The target was the septation protein SpoVG, from Bacteria candidate phyla.

Target sequence: MKVTDVRIHRVPPGRGPVRAFATITLDDELVIHDFRVVESARGLFVGMPCRKTKQGEWQDIVFAISTPLADHLRETILRAYHDEMAHPGPA

Starting nanobody sequence, numbered sequentially along the chain: QVQLQESGGGLVQAGGSLRLSCAASGTLHNVNLMGWYRQAPGKERELVAGILIGGFLLYADSVKGRFTISRDNAKNTVYLQMNSLKPEDTAVYYCAVLMSPRKYPSPSEDYWGQGTQVTVSS

Modelled complex:
Amino acid sequence: MKVTDVRIHRVPPGRGPVRAFATITLDDELVIHDFRVVESARGLFVGMPCRKTKQGEWQDIVFAISTPLADHLRETILRAYHDEMAHPGPA
Amino acid sequence: QVQLQESGGGLVQAGGSLRLSCAASGTLHNVNLMGWYRQAPGKERELVAGILIGGFLLYADSVKGRFTISRDNAKNTVYLQMNSLKPEDTAVYYCAVLMSPRKYPSPSEDYWGQGTQVTVSS
Repeated sequence: MKVTDVRIHRVPPGRGPVRAFATITLDDELVIHDFRVVESARGLFVGMPCRKTKQGEWQDIVFAISTPLADHLRETILRAYHDEMAHPGPA
Repeated sequence: QVQLQESGGGLVQAGGSLRLSCAASGTLHNVNLMGWYRQAPGKERELVAGILIGGFLLYADSVKGRFTISRDNAKNTVYLQMNSLKPEDTAVYYCAVLMSPRKYPSPSEDYWGQGTQVTVSS
């Protein structure tokens, strides 16, 4: 299973630790919204789409059970993020 | 914090059996998957067996019918019964807990044991 497209949606500075949202396409067949690129003291990481339950807890609605896919998602989204930041859109 | 302690690995002849145990300490919240991965030299880490939210069980195709995952709900302990072992099952076996975020926008929290060696001789 491969990421075939990534779209980065930048978050304005000063809005907390989320730097961008990402929308991915898998195998040109499945689109998944609401991945996050998040800044932390340990660096950037990727958050999976999630929802808040009725009990007030956060639950991933998508996650990879394959370690190669998990690595591929993270690497592809972070690469797309860095490319977006290096070549910002029209402003 | 979650800490995972595996046990039950070792050396066994082909056709033999082993039972792995993994005890989780600490607070578990919104577990996506709890189970077992393995990694042979020169290969990627792969899922062997897992228990998803709602109790749904997953098995790698290569182990279906030979391995059984189970859980003691009271003790946060997961077991892997491995029967009819083959030399191809030789790997380091890792217990894993893949958890949803504690709070938004933090990432998911993945915890791994130190690994236990399983060696299946011809």

All structures and effects described here were predicted by computation, and none has been checked by experiment.

The first trial combined L58P in the binder's CDR2 with S100I in CDR3 and was predicted to be severely damaging. L58 had only grazed target I65, whereas S100 had rested against target Q59 and hydrogen-bonded to the backbone of D60. The variant could not be placed reliably on the target. Isoleucine has no hydroxyl for hydrogen bonding and proline can disrupt a strand, so either edit might have been responsible.

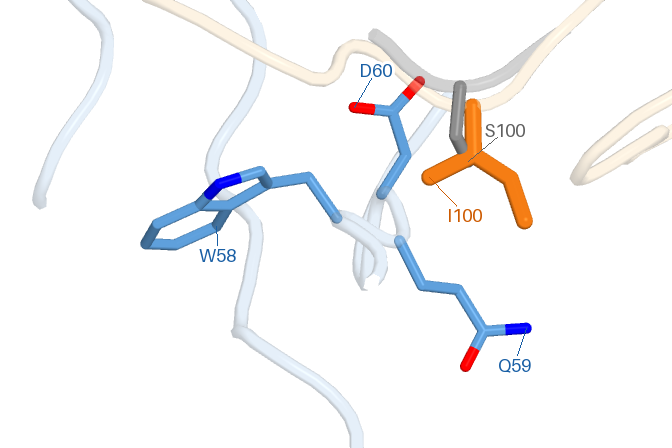
Binder edit S100I near target W58, Q59 and D60, overlaid on the earlier design's pose, with the old side chain in gray, the new one in orange and target residues in blue. The close-ups each come from a single predicted structure, whose polar contacts are dashed; the discussion ignores those that don't recur across predictions.

Trial 2 introduced P101K and K103R into CDR3, with a strongly damaging predicted effect. P101 had lightly touched target R36, W58 and D60, and K103 had brushed W58; afterwards, no dependable pose emerged. Such marginal contacts hardly explained the loss, although the proline may have helped to hold the loop in shape.

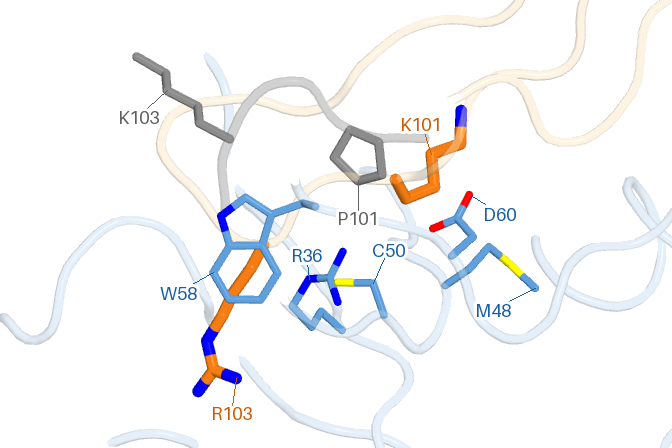
Binder edits P101K and K103R, overlaid on the earlier design's pose, with target R36, M48, C50, W58 and D60.

Severe damage was also predicted for trial 3, which paired N32Y in CDR1 with S108H in CDR3. Both original side chains had hydrogen-bonded to target D60, and N32 had also lain against F63. The variant had no credible pose, perhaps because rings were too bulky to replace small polar groups around this aspartate.

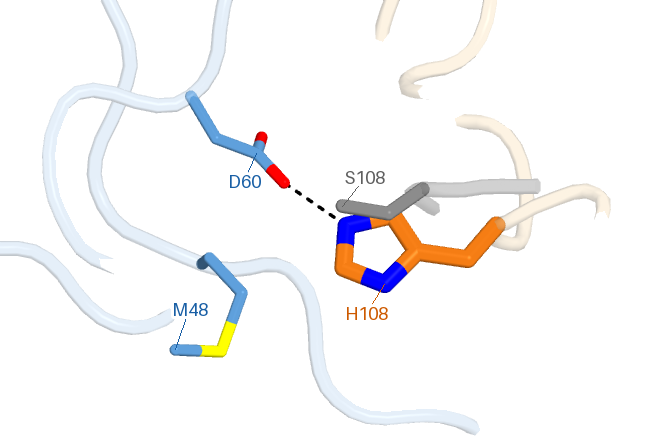
Binder edit S108H with target M48 and D60.

In trial 4, the CDR3 edits L98R and Y104W were predicted to be advantageous. L98 had scarcely reached target A64, but the longer, polar arginine hydrogen-bonded to its backbone. Y104 had packed against target R36, C50 and W58; tryptophan kept R36 and W58 and exchanged C50 for V18 and F21, suggesting that its broader ring suited this largely hydrophobic patch. The backbone of binder S106 also gained a hydrogen bond to target R36. The two contributions could not be separated, and both edits entered the parent sequence, the best design so far and the basis for further edits.

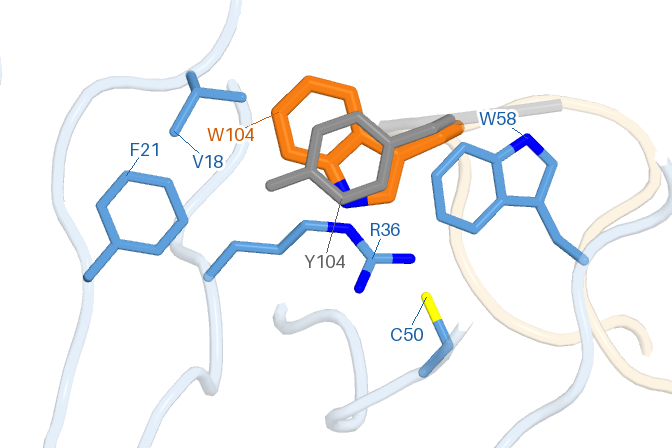
Binder edit Y104W with target V18, F21, R36, C50 and W58.

Trial 5 made N32I in CDR1 and I53R in CDR2, a pair predicted to be highly damaging. Isoleucine at position 32 still touched target D60 and F63 but could not reproduce the asparagine's hydrogen bond to D60. Arginine at position 53 lay against target Q59, as isoleucine had. A nonpolar group beside a carboxylate was a plausible cause, though the added charge at 53 could not be excluded.

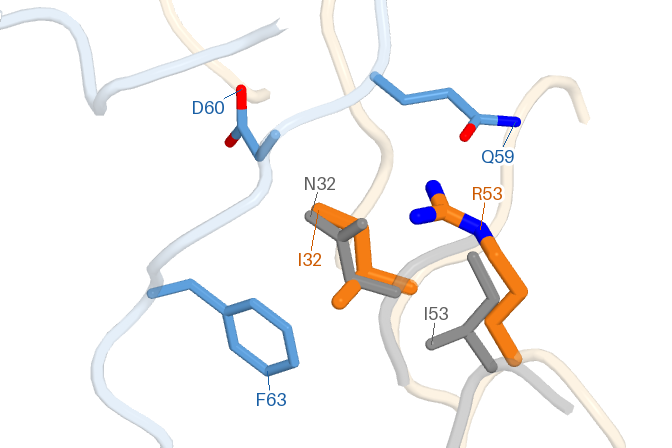
Binder edits N32I and I53R with target Q59, D60 and F63.

K103T, the only edit in trial 6, was predicted to be tolerated, with essentially no change. Lysine and threonine alike merely skimmed target W58, so the length and charge of this CDR3 side chain appeared to matter little. The parent sequence kept its lysine.

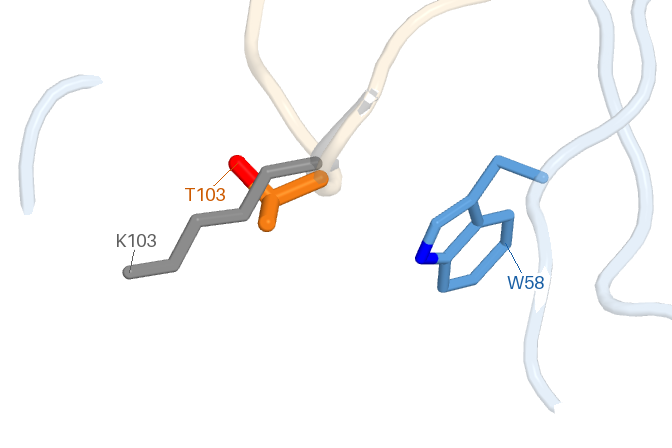
Binder edit K103T with target W58.

Trial 7 combined R98L with W104G and was predicted to be severely damaging. R98 had bonded to the backbone of target A64, and W104 had covered V18, F21, R36 and W58; without them, no reliable pose was found. Because R98L restored the original leucine, this variant differed from the starting design only at position 104. That pointed to glycine as the cause of the lost pose, presumably because it left the patch uncovered and loosened the loop.

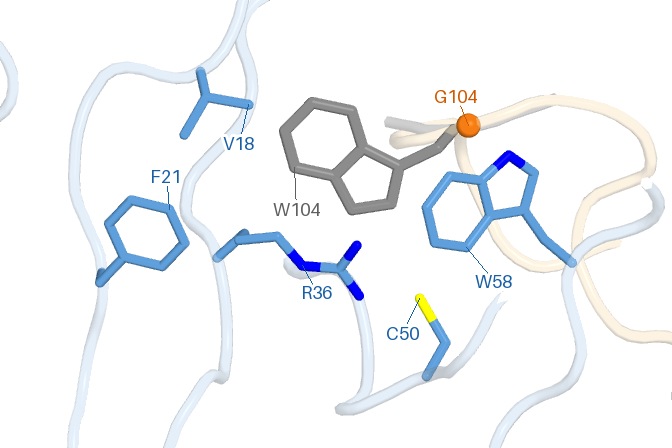
Binder edit W104G with target V18, F21, R36, C50 and W58.

For S106G in CDR3, tested alone in trial 8, the predicted effect was advantageous. The backbone hydrogen bond to target R36 was present with either residue, so the contacts did not explain the gain. Glycine may have let the loop settle more comfortably between binder P105 and P107. The edit was carried into the parent sequence.

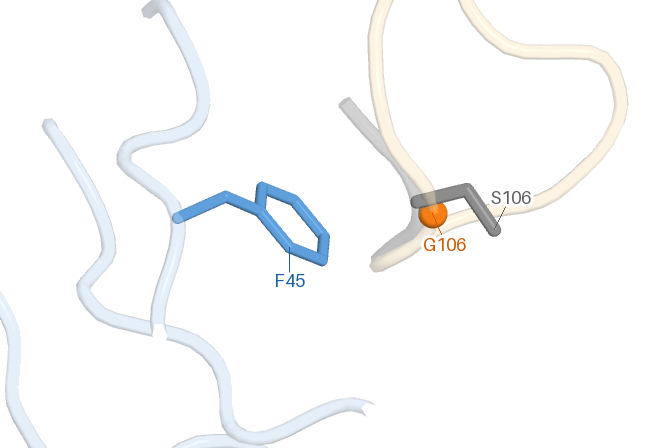
Binder edit S106G with target F45.

The CDR3 edits R102Q and S108R of trial 9 were predicted to be very damaging. Position 102 remained in faint contact with target W58. R108 replaced the serine's hydrogen bond to target D60 with a salt bridge and packed against M48 and F63. However, binder R98 lost the salt bridge to D60 that it made in the parent sequence, bonding instead to the backbone of target A64 and I65. Binder W104 lost target F21, and P105 lost its backbone bond to target R36, while binder R45 gained one to target T67. The new arginine may have competed with R98 and displaced the loop, showing how an attractive local contact can come at a wider cost.

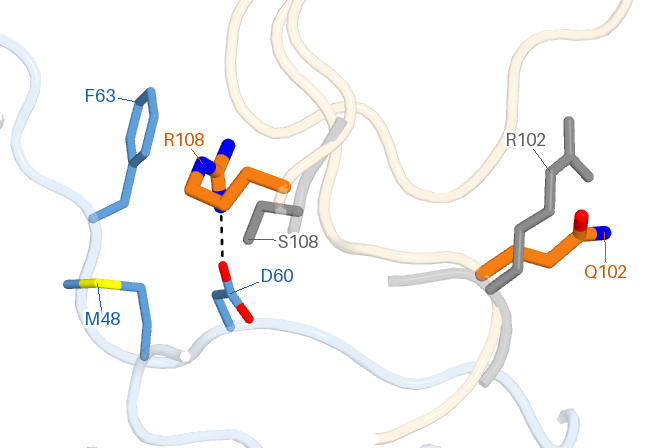
Binder edits S108R and R102Q with target M48, D60 and F63.

Trial 10 applied K103T to the updated parent sequence, where it was predicted to be tolerated without benefit. Both side chains stayed at the fringe of target W58, and the edit was not retained.

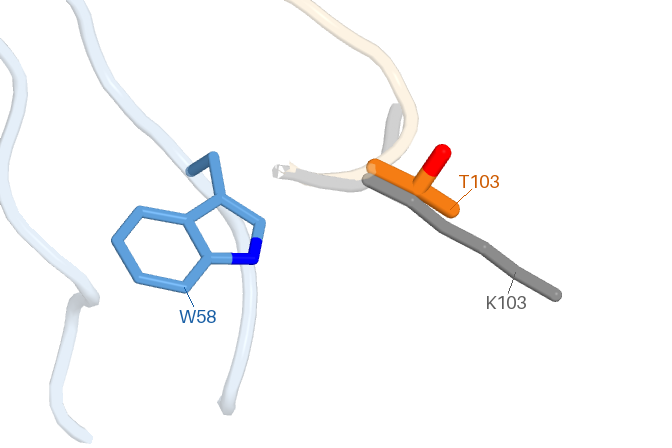
Binder edit K103T with target W58.

In trial 11, I53T together with G106T was predicted to be damaging. Binder position 53 only grazed target Q59 before and after, and position 106 kept its backbone bond to target R36. The contacts thus offered no explanation. Since glycine had also outperformed serine at 106, a side chain there may have hindered the loop, but I53T could have contributed.

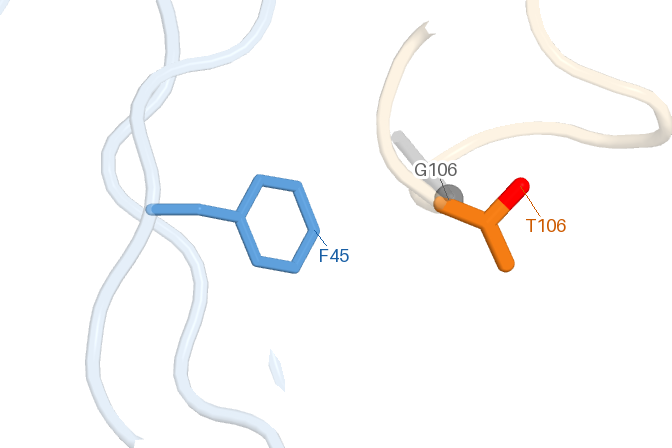
Binder edit G106T with target F45.

Trial 12 brought together I53Y in CDR2 and D110S in CDR3, and the prediction was advantageous. Where isoleucine had hardly met target Q59, tyrosine packed against both Q59 and target T53. Q59 also gained hydrogen bonds to the backbone of binder N30 and V31 and to N32, although binder E44 lost contact with target P68. Position 110 had no persistent target contact in either form. The ring may have steadied Q59 against CDR1, but an indirect effect of removing the aspartate's charge remained possible. Both edits joined the parent sequence.

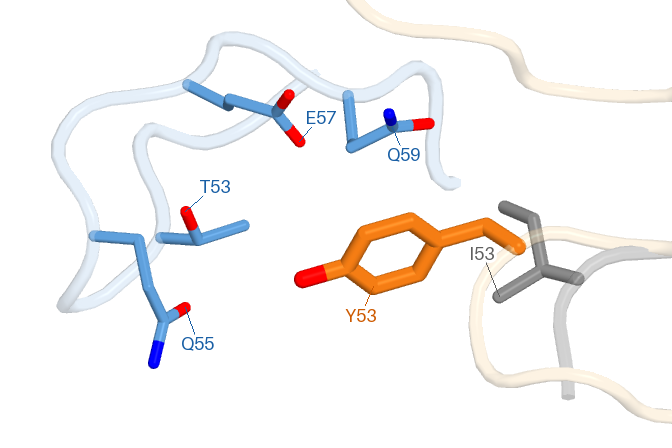
Binder edit I53Y with target T53, Q55, E57 and Q59.

Y53P and R98N, combined in trial 13, were predicted to be damaging. Proline gave up the tyrosine's packing on target T53 and Q59, and asparagine gave up the arginine's salt bridge to target D60; each now only brushed F63. Binder N30 and V31 lost their backbone bonds to Q59, and N30 its packing on target E57. Binder N32 regained its bond to D60, and L33 and E44 met target I65 and P68, but this evidently did not compensate. Both replacements were probably too short for the roles they inherited.

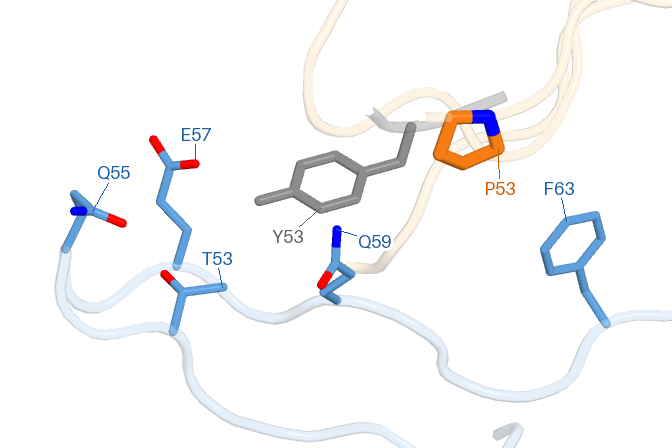
Binder edit Y53P with target T53, Q55, E57, Q59 and F63.

When trial 14 returned to K103T, the edit was predicted to be tolerated, leaving the design about level with the parent sequence. Contact with target W58 was minimal for either residue, consistent with a peripheral position, and lysine stayed.

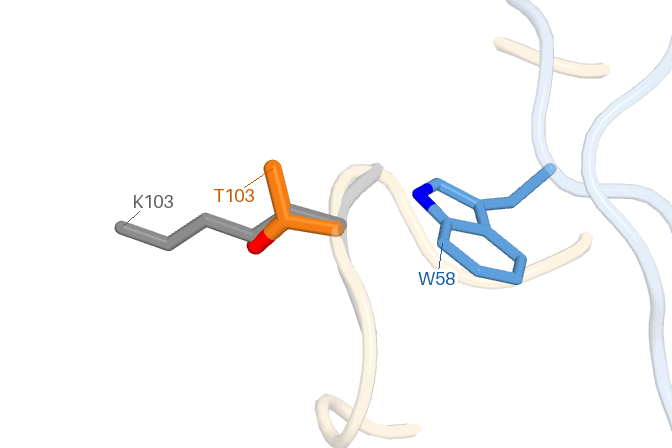
Binder edit K103T with target W58.

Trial 15 paired S100N with R102V, and these CDR3 edits were predicted to be tolerated, with no net change. N100 kept the serine's bond to the backbone of target D60 and its packing on Q59, and added W58, but lost the hydrogen bond to Q59. V102, like arginine, scarcely touched W58. Binder N30, V31 and N32 also lost their bonds to Q59, while binder E44, L47 and L52 gained packing on target P68, I65 and F63, respectively. Gains and losses apparently balanced, and neither edit was kept.

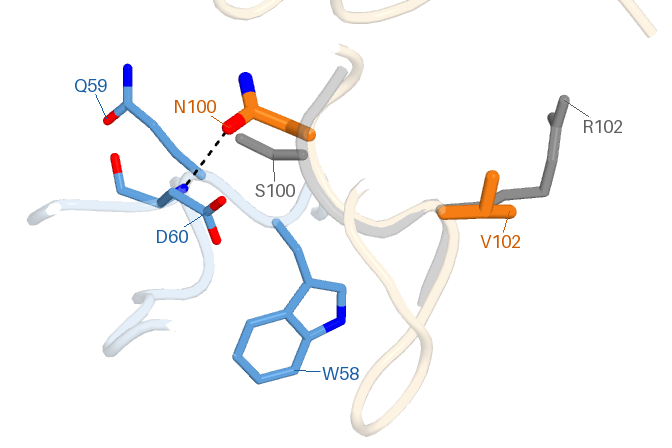
Binder edits S100N and R102V with target W58, Q59 and D60.

A severely damaging effect was predicted for N32S and W104Q in trial 16. S32 still lay against target F63 but lacked the asparagine's hydrogen bond to Q59. Q104 packed against target C50 and W58, abandoning V18, F21 and R36. Binder P105 lost its backbone bond to R36, although L47 gained contact with target I65. A flexible polar chain was probably a poor substitute for the ring, but the shortening at 32 may also have mattered.

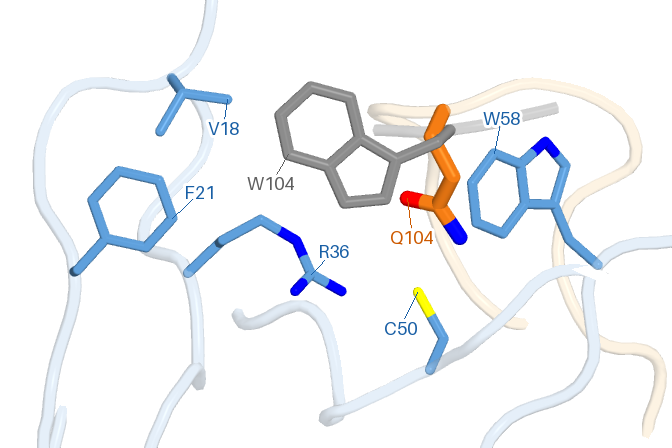
Binder edit W104Q with target V18, F21, R36, C50 and W58.

Trial 17, comprising N32W and R102K, was predicted to be strongly damaging. Tryptophan lost the asparagine's bond to target Q59 and its packing on F63, and only skimmed D60. Binder N30 and V31 let go of Q59, and R98 traded its salt bridge with D60 for a bond to the backbone of target I65. Binder E44 and L47 gained packing on target P68 and I65. Position 102 remained marginal to target W58 and had accepted valine earlier, so bulk at 32 was the likelier cause.

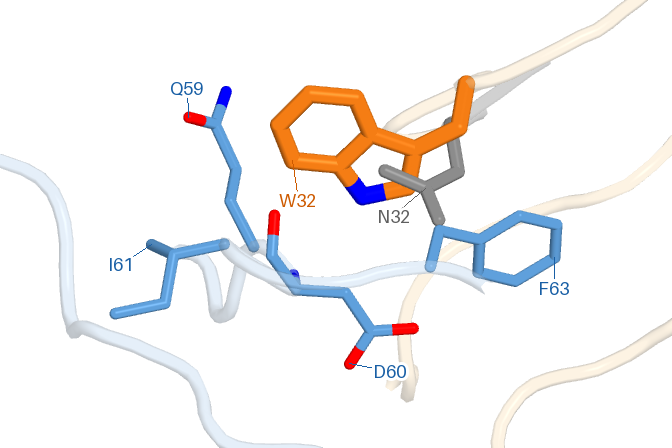
Binder edit N32W with target Q59, D60, I61 and F63.

In trial 18, S100Q with W104M was predicted to be highly damaging. Q100 packed against target W58, Q59 and D60 and hydrogen-bonded to D60, but lost the serine's bonds to Q59 and the D60 backbone. Of the tryptophan's partners, M104 retained only W58. Binder P105 and G106 lost their backbone bonds to target R36, and N30 its bond to the W58 backbone. Hydrophobicity without a broad ring seemed insufficient at 104, though the longer side chain at 100 may have shared responsibility.

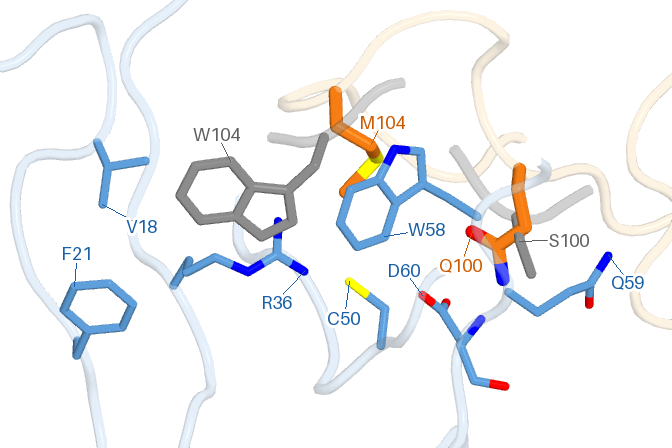
Binder edits W104M and S100Q with target V18, F21, R36, C50, W58, Q59 and D60.

The best design overall was that of trial 12, carrying I53Y, L98R, Y104W, S106G and D110S. It was predicted to be far better than the starting design, with a confidently modelled interface.

Final sequence: QVQLQESGGGLVQAGGSLRLSCAASGTLHNVNLMGWYRQAPGKERELVAGILYGGFLLYADSVKGRFTISRDNAKNTVYLQMNSLKPEDTAVYYCAVRMSPRKWPGPSESYWGQGTQVTVSS

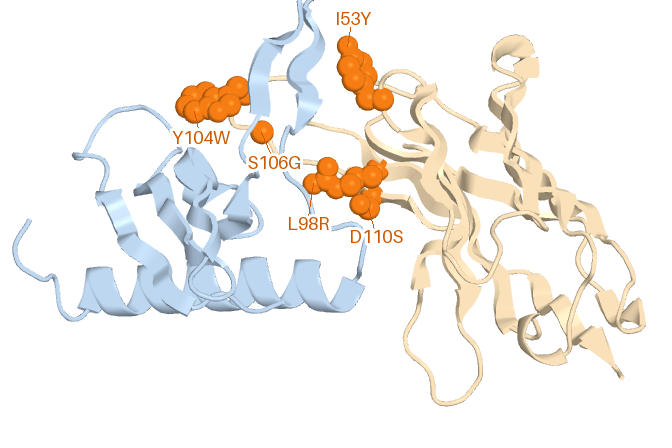
The whole final complex, with the target in pale blue, the binder in pale orange and side chains that differ from the start as orange spheres.

Taken together, the predictions favored a large aromatic residue at binder position 104, covering target V18, F21, R36 and W58. Next to it, P105 and G106 held target R36 through backbone hydrogen bonds, with P105 packed on V18 and V38 and P107 on F45. Glycine was preferred at 106, the only gain traced to a single edit. Around target Q59 and D60, the predictions favored compact polar side chains: asparagine at 32, serine or asparagine at 100, and serine at 108. These were accompanied by arginine at 98, pairing with D60 and lying against F63, and tyrosine at 53, against target T53 and Q59. Binder N30, V31 and Y37 completed the interface with hydrogen bonds to target W58, Q59 and I65.

The predictions disfavored designs that removed the ring at 104, replaced N32, put bulk at 108, or placed isoleucine or glutamine at 100. They also went against new prolines at 53 or 58 and the loss of P101, although all these warnings rested largely on paired edits. Positions 102 and 103, at the edge of target W58, appeared to leave the most freedom.